Student: What are the two sequences?

Tutor: The target is adenine phosphoribosyltransferase from Coccoidea: MSTITLPKEAQEAAKKLPKYFVFYPDFPKPGINFWDVFSLLKNREAFDLFNTVLAGYAKVMTGKVDVVVGIEARGFLFGPLLANYLGCSFVPVRKKGKLPGKTKAITYTIEYGSDTMEIQDDSVQSGQKVLIVDDCLATGGTLSATCELIISLGAEIVDCLVIYRIPDVPESGNIPASVTTLCRFV

The starting design is a 70-residue minibinder: METYAEAEARFERLAARKRAALADTGDEVVPNVFTINDGGRESAEFVLTVRRADDPRRRPRIVASFEVPL

Predicted starting complex, target first:
């Protein structure tokens, strides 16, 4: 369970961000209301607010994080920014076959089959404190699988950070870590 | 050398024994299998974790881990 409270300035910025959200109905398939995280990056005003929120989160987490792990591909958009604010390293988790060197992978069940995520074996060390980032949380399957991958390397997950939680999607898995959502609907 | 099938069976027995040992605690026993790829040499790593019921953060601890070539 997340107990993280953002600084006041970051809270105010986070309240303003949803008015910049852009959704695309029926993309890439009918029935999907696609949340476009790039809408926050291509609009300078939104990007300034977003950076204020990230910096505020990083202030709360200062001294608590050794590595930021970003999930492909949208966690790559802001994970390095967070790592810079925190003064720590950034490591990618990618779909199978996308990383060079020695890799460790986990396969997990999704609604219509399975998916496989991998990490470079030497990118996270046992005993390190890890922050996992992605753009949004839907069912939590990818986030849960990423958590298990990090745990298997002997690391501690101090939080999972997402910008937005997709409403009305049942969670299909247990995420074995706290989850912080920067922007809430309501 | 232990085959994948033998390792899997041993892992299932290990997980079952751990669950039995912890049956009255509420602790969660979580088995996972990962694939390690080292320059095209693949292996399976079997990892058993426990998440204690009395830990409010439910932080997992690895209680067994072993690797078998594929």
């Amino acid at each position: 369970m997340s107990t993280i409270t953002l600084p006041k300035e970051a809270q105010e910025a986070a309240k303003k961000l949803p008015k910049y959200f852009v959704f695309y109905p029926d993309f890439p398939k009918p029935g999907i209301n696609f949340w476009d995280v790039f809408s926050l990056l291509k609009n300078r005003e939104a990007f300034d607010l977003f950076n204020t929120v990230l910096a505020g989160y990083a202030k709360v987490m200062t001294g608590k994080v050794d590595v930021v792990v970003g999930i492909e591909a949208r966690g790559f958009l802001f994970g390095p920014l967070l790592a810079n604010y925190l003064g720590c390293s950034f490591v990618p988790v990618r779909k199978k076959g996308k990383l060079p060197g020695k890799t460790k992978a986990i396969t997990y069940t999704i609604e219509y089959g399975s998916d496989t995520m991998e990490i470079q074996d030497d990118s996270v060390q046992s005993g390190q404190k890890v922050l996992i980032v992605d753009d949004c949380l839907a069912t939590g399957g990818t986030l849960s699988a990423t958590c298990e991958l990090i745990i298997s390397l002997g690391a501690e997950i101090v939080d999972c950070l997402v910008i937005y939680r997709i409403p009305d999607v049942p969670e299909s898995g247990n995420i074995p870590a706290s989850v912080t959502t920067l922007c809430r609907f309501v | 050398m232990e085959t994948y099938a033998e390792a899997e069976a041993r892992f299932e027995r290990l997980a079952a024994r751990k669950r039995a040992a912890l049956a009255d605690t509420g602790d969660e026993v979580v088995p996972n299998v990962f694939t390690i790829n080292d320059g095209g040499r693949e292996s399976a790593e079997f990892v058993l974790t426990v998440r204690r019921a009395d830990d409010p953060r439910r932080r997992p601890r690895i209680v067994a881990s072993f690797e078998v070539p594929l």

Student: Where do they meet?

Tutor: The binder's first strand pairs with the target strand running from Thr103 to Ile106. Binder side chains also reach a target helix bearing Glu148, Leu149, Ile151 and Ser152, and nearby loops. Every structure here, and every gain, loss or tie, is a computed estimate rather than a measurement. Each design is compared with the reference, meaning the best so far.

Student: What does p.Arg57Ile do, in a binder loop?

Tutor: Predicted binding is essentially unchanged, so the starting design remains the reference. Arg57 forms a salt bridge with target Glu156. Isoleucine instead rests against target Ala177, and binder Pro60 gains contact with target Pro176. The new nonpolar contacts may offset the lost charge pair.

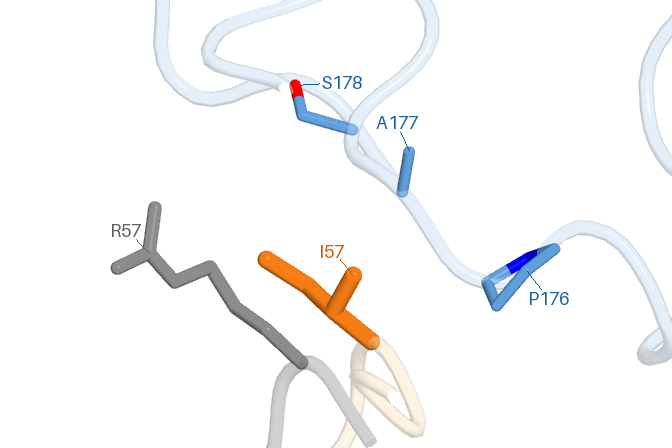
The site of p.Arg57Ile near target Pro176, Ala177 and Ser178, with the old binder laid onto the new pose, the old side chain gray, the new one orange and target residues blue. Dashes in these pictures mark polar contacts in a single prediction; the text follows the consensus of the predictions, so the two can differ.

Student: And p.Thr35Val, in the first strand?

Tutor: It makes no real difference to predicted binding and is not kept. Either residue hydrogen-bonds to target Ala105, backbone to backbone. That bond needs no side-chain hydroxyl, and valine has a similar branched shape suited to strands.

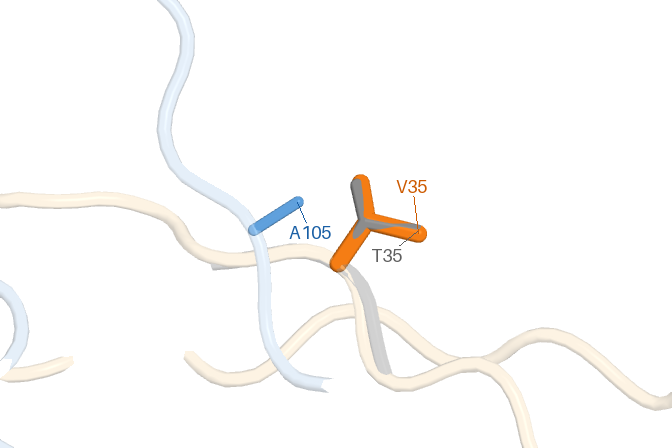
A close-up of p.Thr35Val with target Ala105.

Student: What about p.Val47Ser, in the second strand?

Tutor: Predicted binding stays about level, and the reference stands. Val47 only grazes target Ser152, and serine makes no lasting contact with the target. Binder Phe34 also loses contact with target Ala105, apparently at little cost.

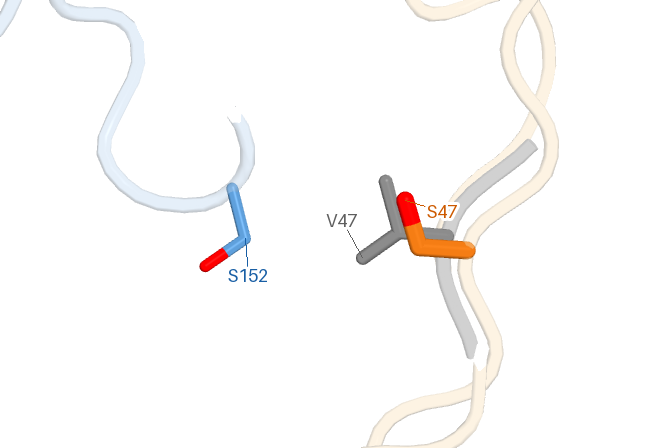
The p.Val47Ser mutation beside target Ser152.

Student: How does p.Arg51Glu fare, on the same strand?

Tutor: Predicted binding is reduced, so it is dropped. Arg51 forms a salt bridge with target Glu148 and lies against target Pro176. Glutamate loses both and puts a negative charge near Glu148, probably turning attraction into repulsion.

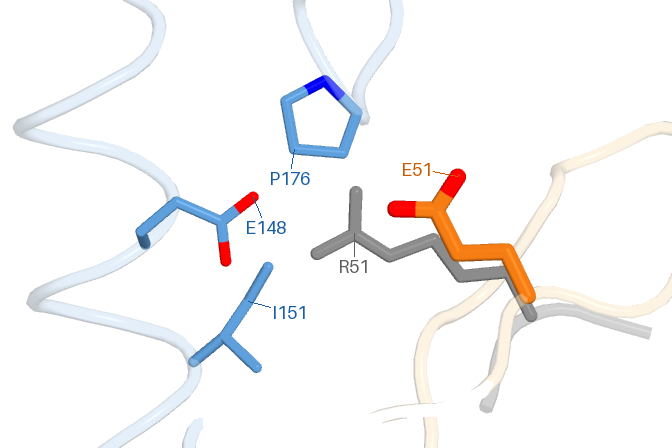
Position 51 in p.Arg51Glu, with target Glu148, Ile151 and Pro176.

Student: What happens with p.Glu45Phe, also in that strand?

Tutor: Predicted binding falls sharply, and the mutation is discarded. Glu45 makes a salt bridge with target Lys104, which phenylalanine cannot do. The variant has no reliable modelled placement, so it is unclear whether the missing charge or the bulky ring matters more.

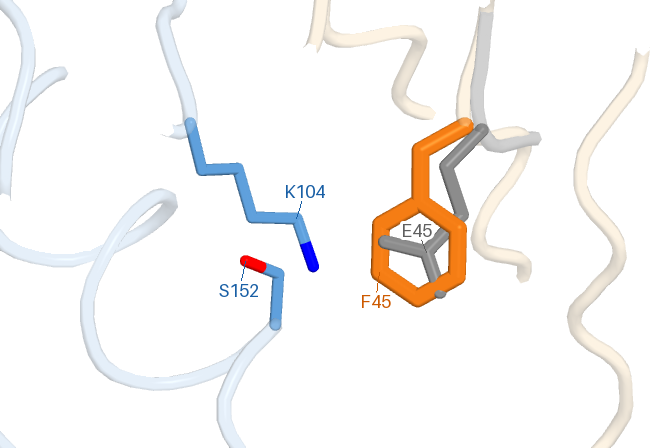
The p.Glu45Phe variant laid onto the earlier design's pose, near target Lys104 and Ser152.

Student: What does p.Pro60Ala do, back in the loop?

Tutor: It improves predicted binding and becomes the reference. Both proline and alanine sit against target Ile151, so the contacts don't explain the gain. Removing proline's ring may let the loop settle more comfortably.

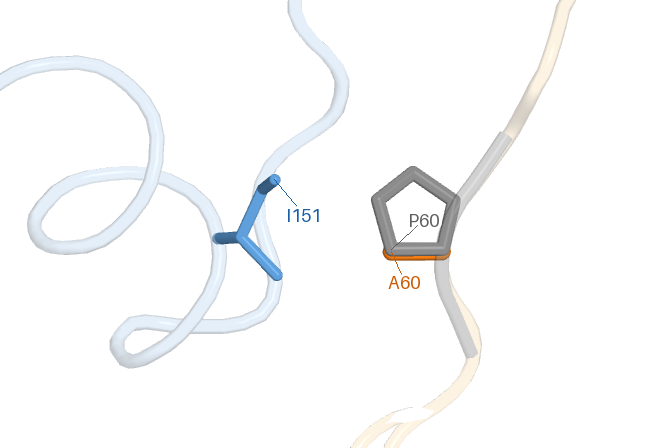
A view of p.Pro60Ala with target Ile151.

Student: And p.Ile36Gln, in the first strand?

Tutor: Predicted binding is greatly reduced, so the reference stays. Ile36 nestles against target Lys102 and Lys104, whose long hydrocarbon stems can suit a nonpolar neighbor. Glutamine only brushes target Thr103 and Lys104. Binder Ala60 and Ile62 lose their packing on target Ile151 and Ser152, while binder Glu28 reaches target Asn174 and binder Val33 gains a backbone hydrogen bond with target Thr107. This suggests that the binder shifts once the isoleucine is gone.

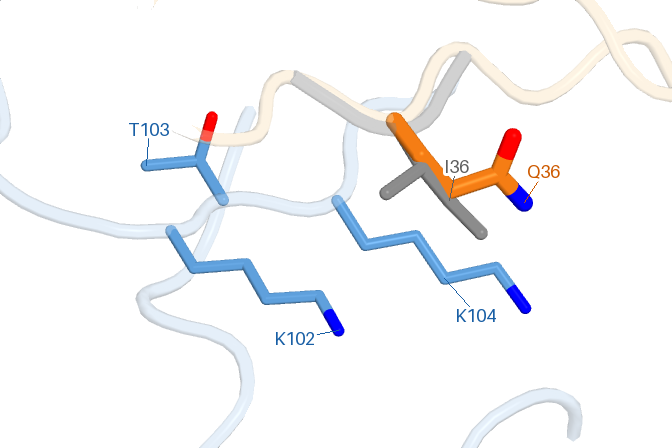
The p.Ile36Gln mutation with target Lys102, Thr103 and Lys104.

Student: What about p.Phe34Trp, two positions earlier?

Tutor: It brings a large drop in predicted binding and is set aside. Phe34 fits between the target's strand and helix, touching Lys104, Ala105, Ile106, Glu148, Leu149 and Ser152. With tryptophan, no trustworthy arrangement of the complex emerges. Its double ring may be too large for that space.

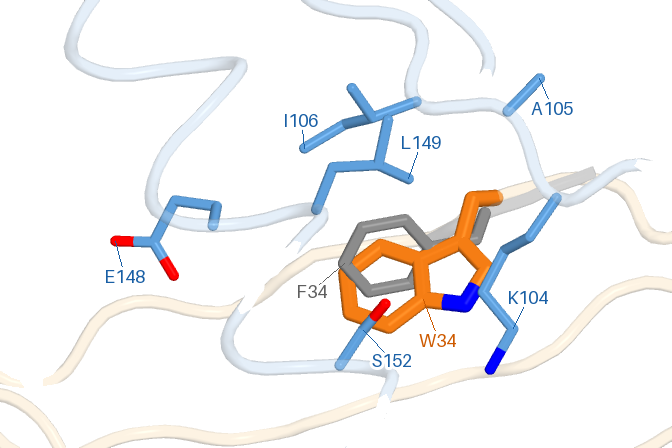
A close-up of p.Phe34Trp with target Lys104, Ala105, Ile106, Glu148, Leu149 and Ser152.

Student: How does p.Glu28Asn fare, earlier in that strand?

Tutor: Predicted binding is improved, and the new reference is p.Glu28Asn/p.Pro60Ala. Neither glutamate nor asparagine keeps a steady contact with the target, so the contacts offer no explanation. An effect on the binder's charge or local conformation is possible.

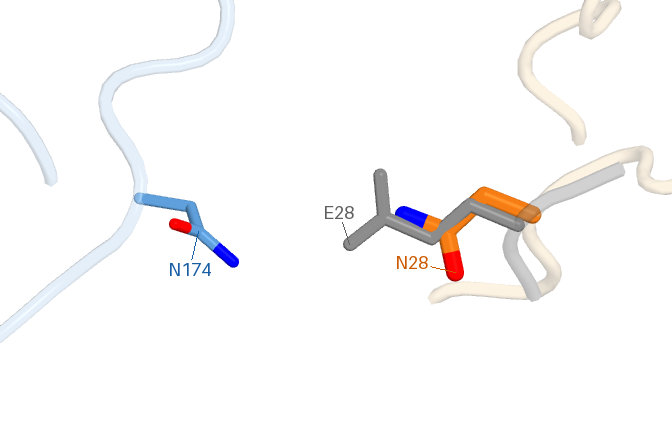
The site of p.Glu28Asn, shown with target Asn174.

Student: What does p.Arg51His do?

Tutor: It reduces predicted binding and is not carried forward. Histidine hydrogen-bonds to target Glu148 and touches target Pro176, but arginine's salt bridge is gone. Binder Arg58 also loses its packing on target Pro176 and Ala177 and its hydrogen bond to the Ala177 backbone. Histidine is shorter and mostly uncharged, so together with the glutamate result, this suggests that position 51 favors a long, positive side chain.

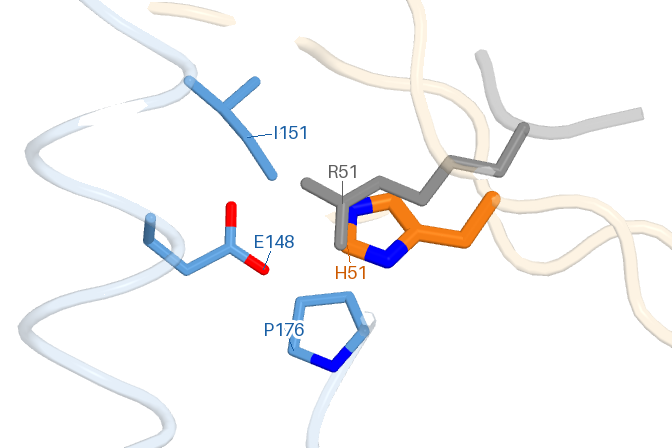
Position 51 in p.Arg51His, with target Glu148, Ile151 and Pro176.

Student: And p.Asn32Lys, in the first strand?

Tutor: Predicted binding improves, and the mutation joins the reference. Asn32 both touches and hydrogen-bonds to target Glu148, whereas lysine keeps only the packing. A positive charge near that glutamate could help, though no salt bridge appears in the model.

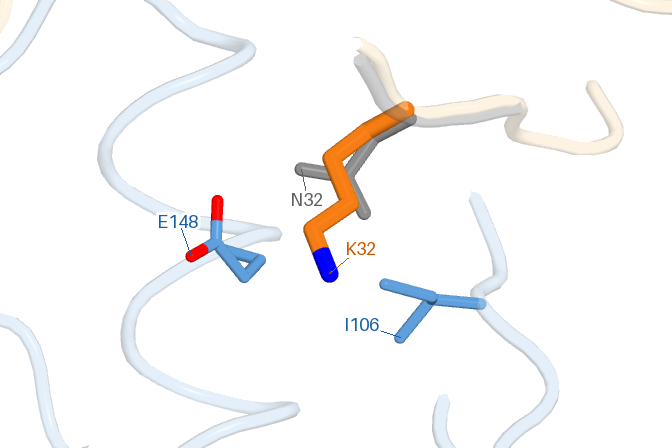
A view of p.Asn32Lys with target Ile106 and Glu148.

Student: What happens with p.Phe34Leu?

Tutor: Predicted binding is much reduced, so phenylalanine stays. Leucine keeps the same target neighbors apart from Glu148. Elsewhere, binder Glu42 gains a salt bridge with target Lys96, binder Val47 packs against target Ser152, and binder Arg51 meets target Ile151 as binder Ala60 leaves it. Since tryptophan also fares badly, the space seems to suit phenylalanine's particular size and flat shape.

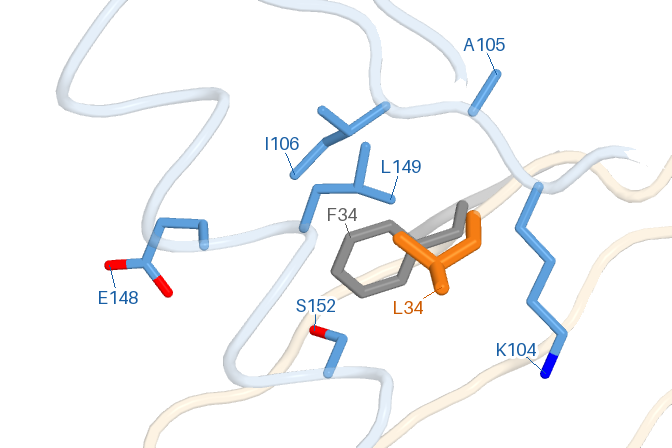
The p.Phe34Leu mutation among target Lys104, Ala105, Ile106, Glu148, Leu149 and Ser152.

Student: What about p.Ile36Tyr?

Tutor: The reduction in predicted binding is large, and the reference holds. Isoleucine lies against target Lys102 and Lys104, but the tyrosine variant cannot be placed with confidence, so its contacts are unknown. Taken with glutamine, it suggests a need for a compact, branched, nonpolar side chain.

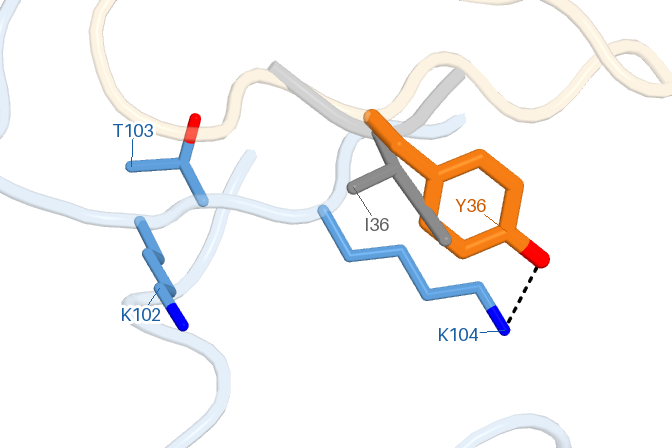
A close-up of p.Ile36Tyr with target Lys102, Thr103 and Lys104.

Student: How does p.Ile62Thr fare, in the third strand?

Tutor: Predicted binding drops steeply, and it is not kept. Ile62 only skims target Ile151, Ser152 and Gly154. Threonine has no stable target contact, and binder Ala60 loses target Ile151. Such light contacts hardly explain so large an effect, so isoleucine may also support the binder's fold or position the neighboring loop.

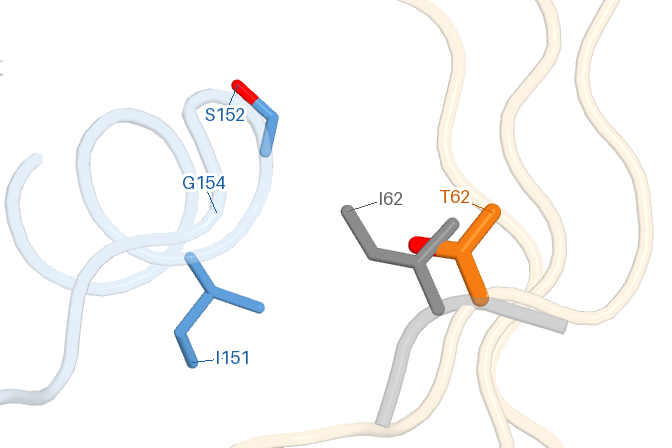
The site of p.Ile62Thr, with target Ile151, Ser152 and Gly154.

Student: And p.Asp38Asn, in the first strand?

Tutor: Predicted binding is effectively unchanged, leaving the reference in place. Both residues rest against target Lys102. Aspartate makes no salt bridge there in the model, which may be why its charge seems dispensable.

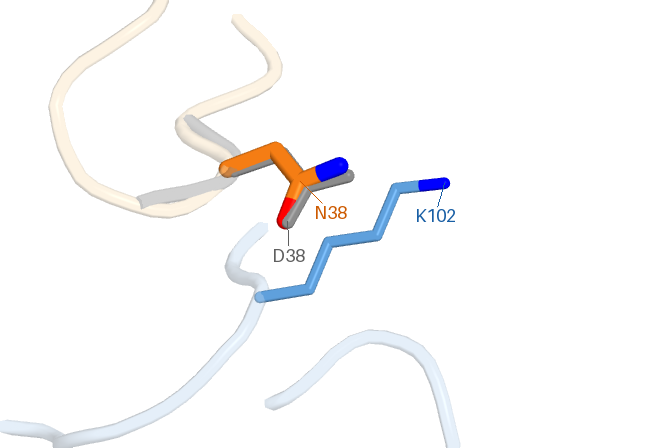
A view of p.Asp38Asn with target Lys102.

Student: Which design is best overall?

Tutor: It is p.Glu28Asn/p.Asn32Lys/p.Pro60Ala, with this sequence: METYAEAEARFERLAARKRAALADTGDNVVPKVFTINDGGRESAEFVLTVRRADDPRRRARIVASFEVPL

Its predicted binding is greatly improved over the start, and its interface is modelled with confidence. The strand pairing and salt bridges persist. Binder Pro56 and Arg58 now reach target Met1, Arg58 also engages the target loop from Ile175 to Ala177, and binder Arg59 lies against target Glu156.

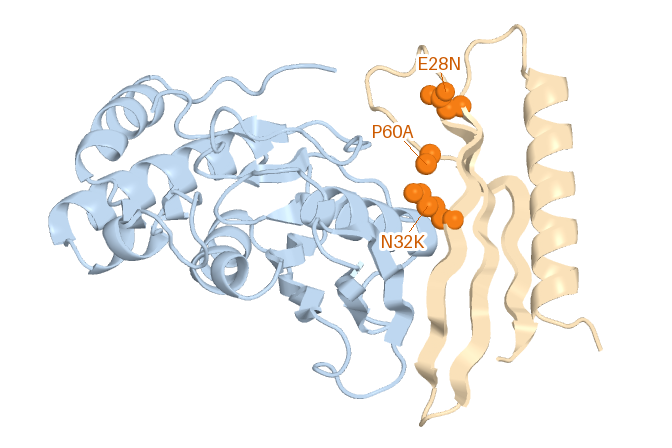
The whole final complex, with the target pale blue, the binder pale orange and side chains that differ from the start as orange spheres.

Student: So what does this target want from a binder?

Tutor: The predictions favor a strand whose backbone pairs with target Thr103 and Ala105, through binder positions 37 and 35. Around it, they favor phenylalanine at 34 between the target's strand and helix, isoleucine at 36 against target Lys102 and Lys104, and isoleucine at 62 beside the helix. For charge, they favor glutamate at 45 facing target Lys104, and arginine at 51 and lysine at 32 near target Glu148. Alanine at 60 and asparagine at 28 are preferred for less clear reasons, while 35, 38, 47 and 57 each tolerate the one substitution tried.

The predictions argue against resizing the side chain at 34, polar or bulky replacements at 36, threonine at 62, phenylalanine at 45, and losing or reversing the positive charge at 51.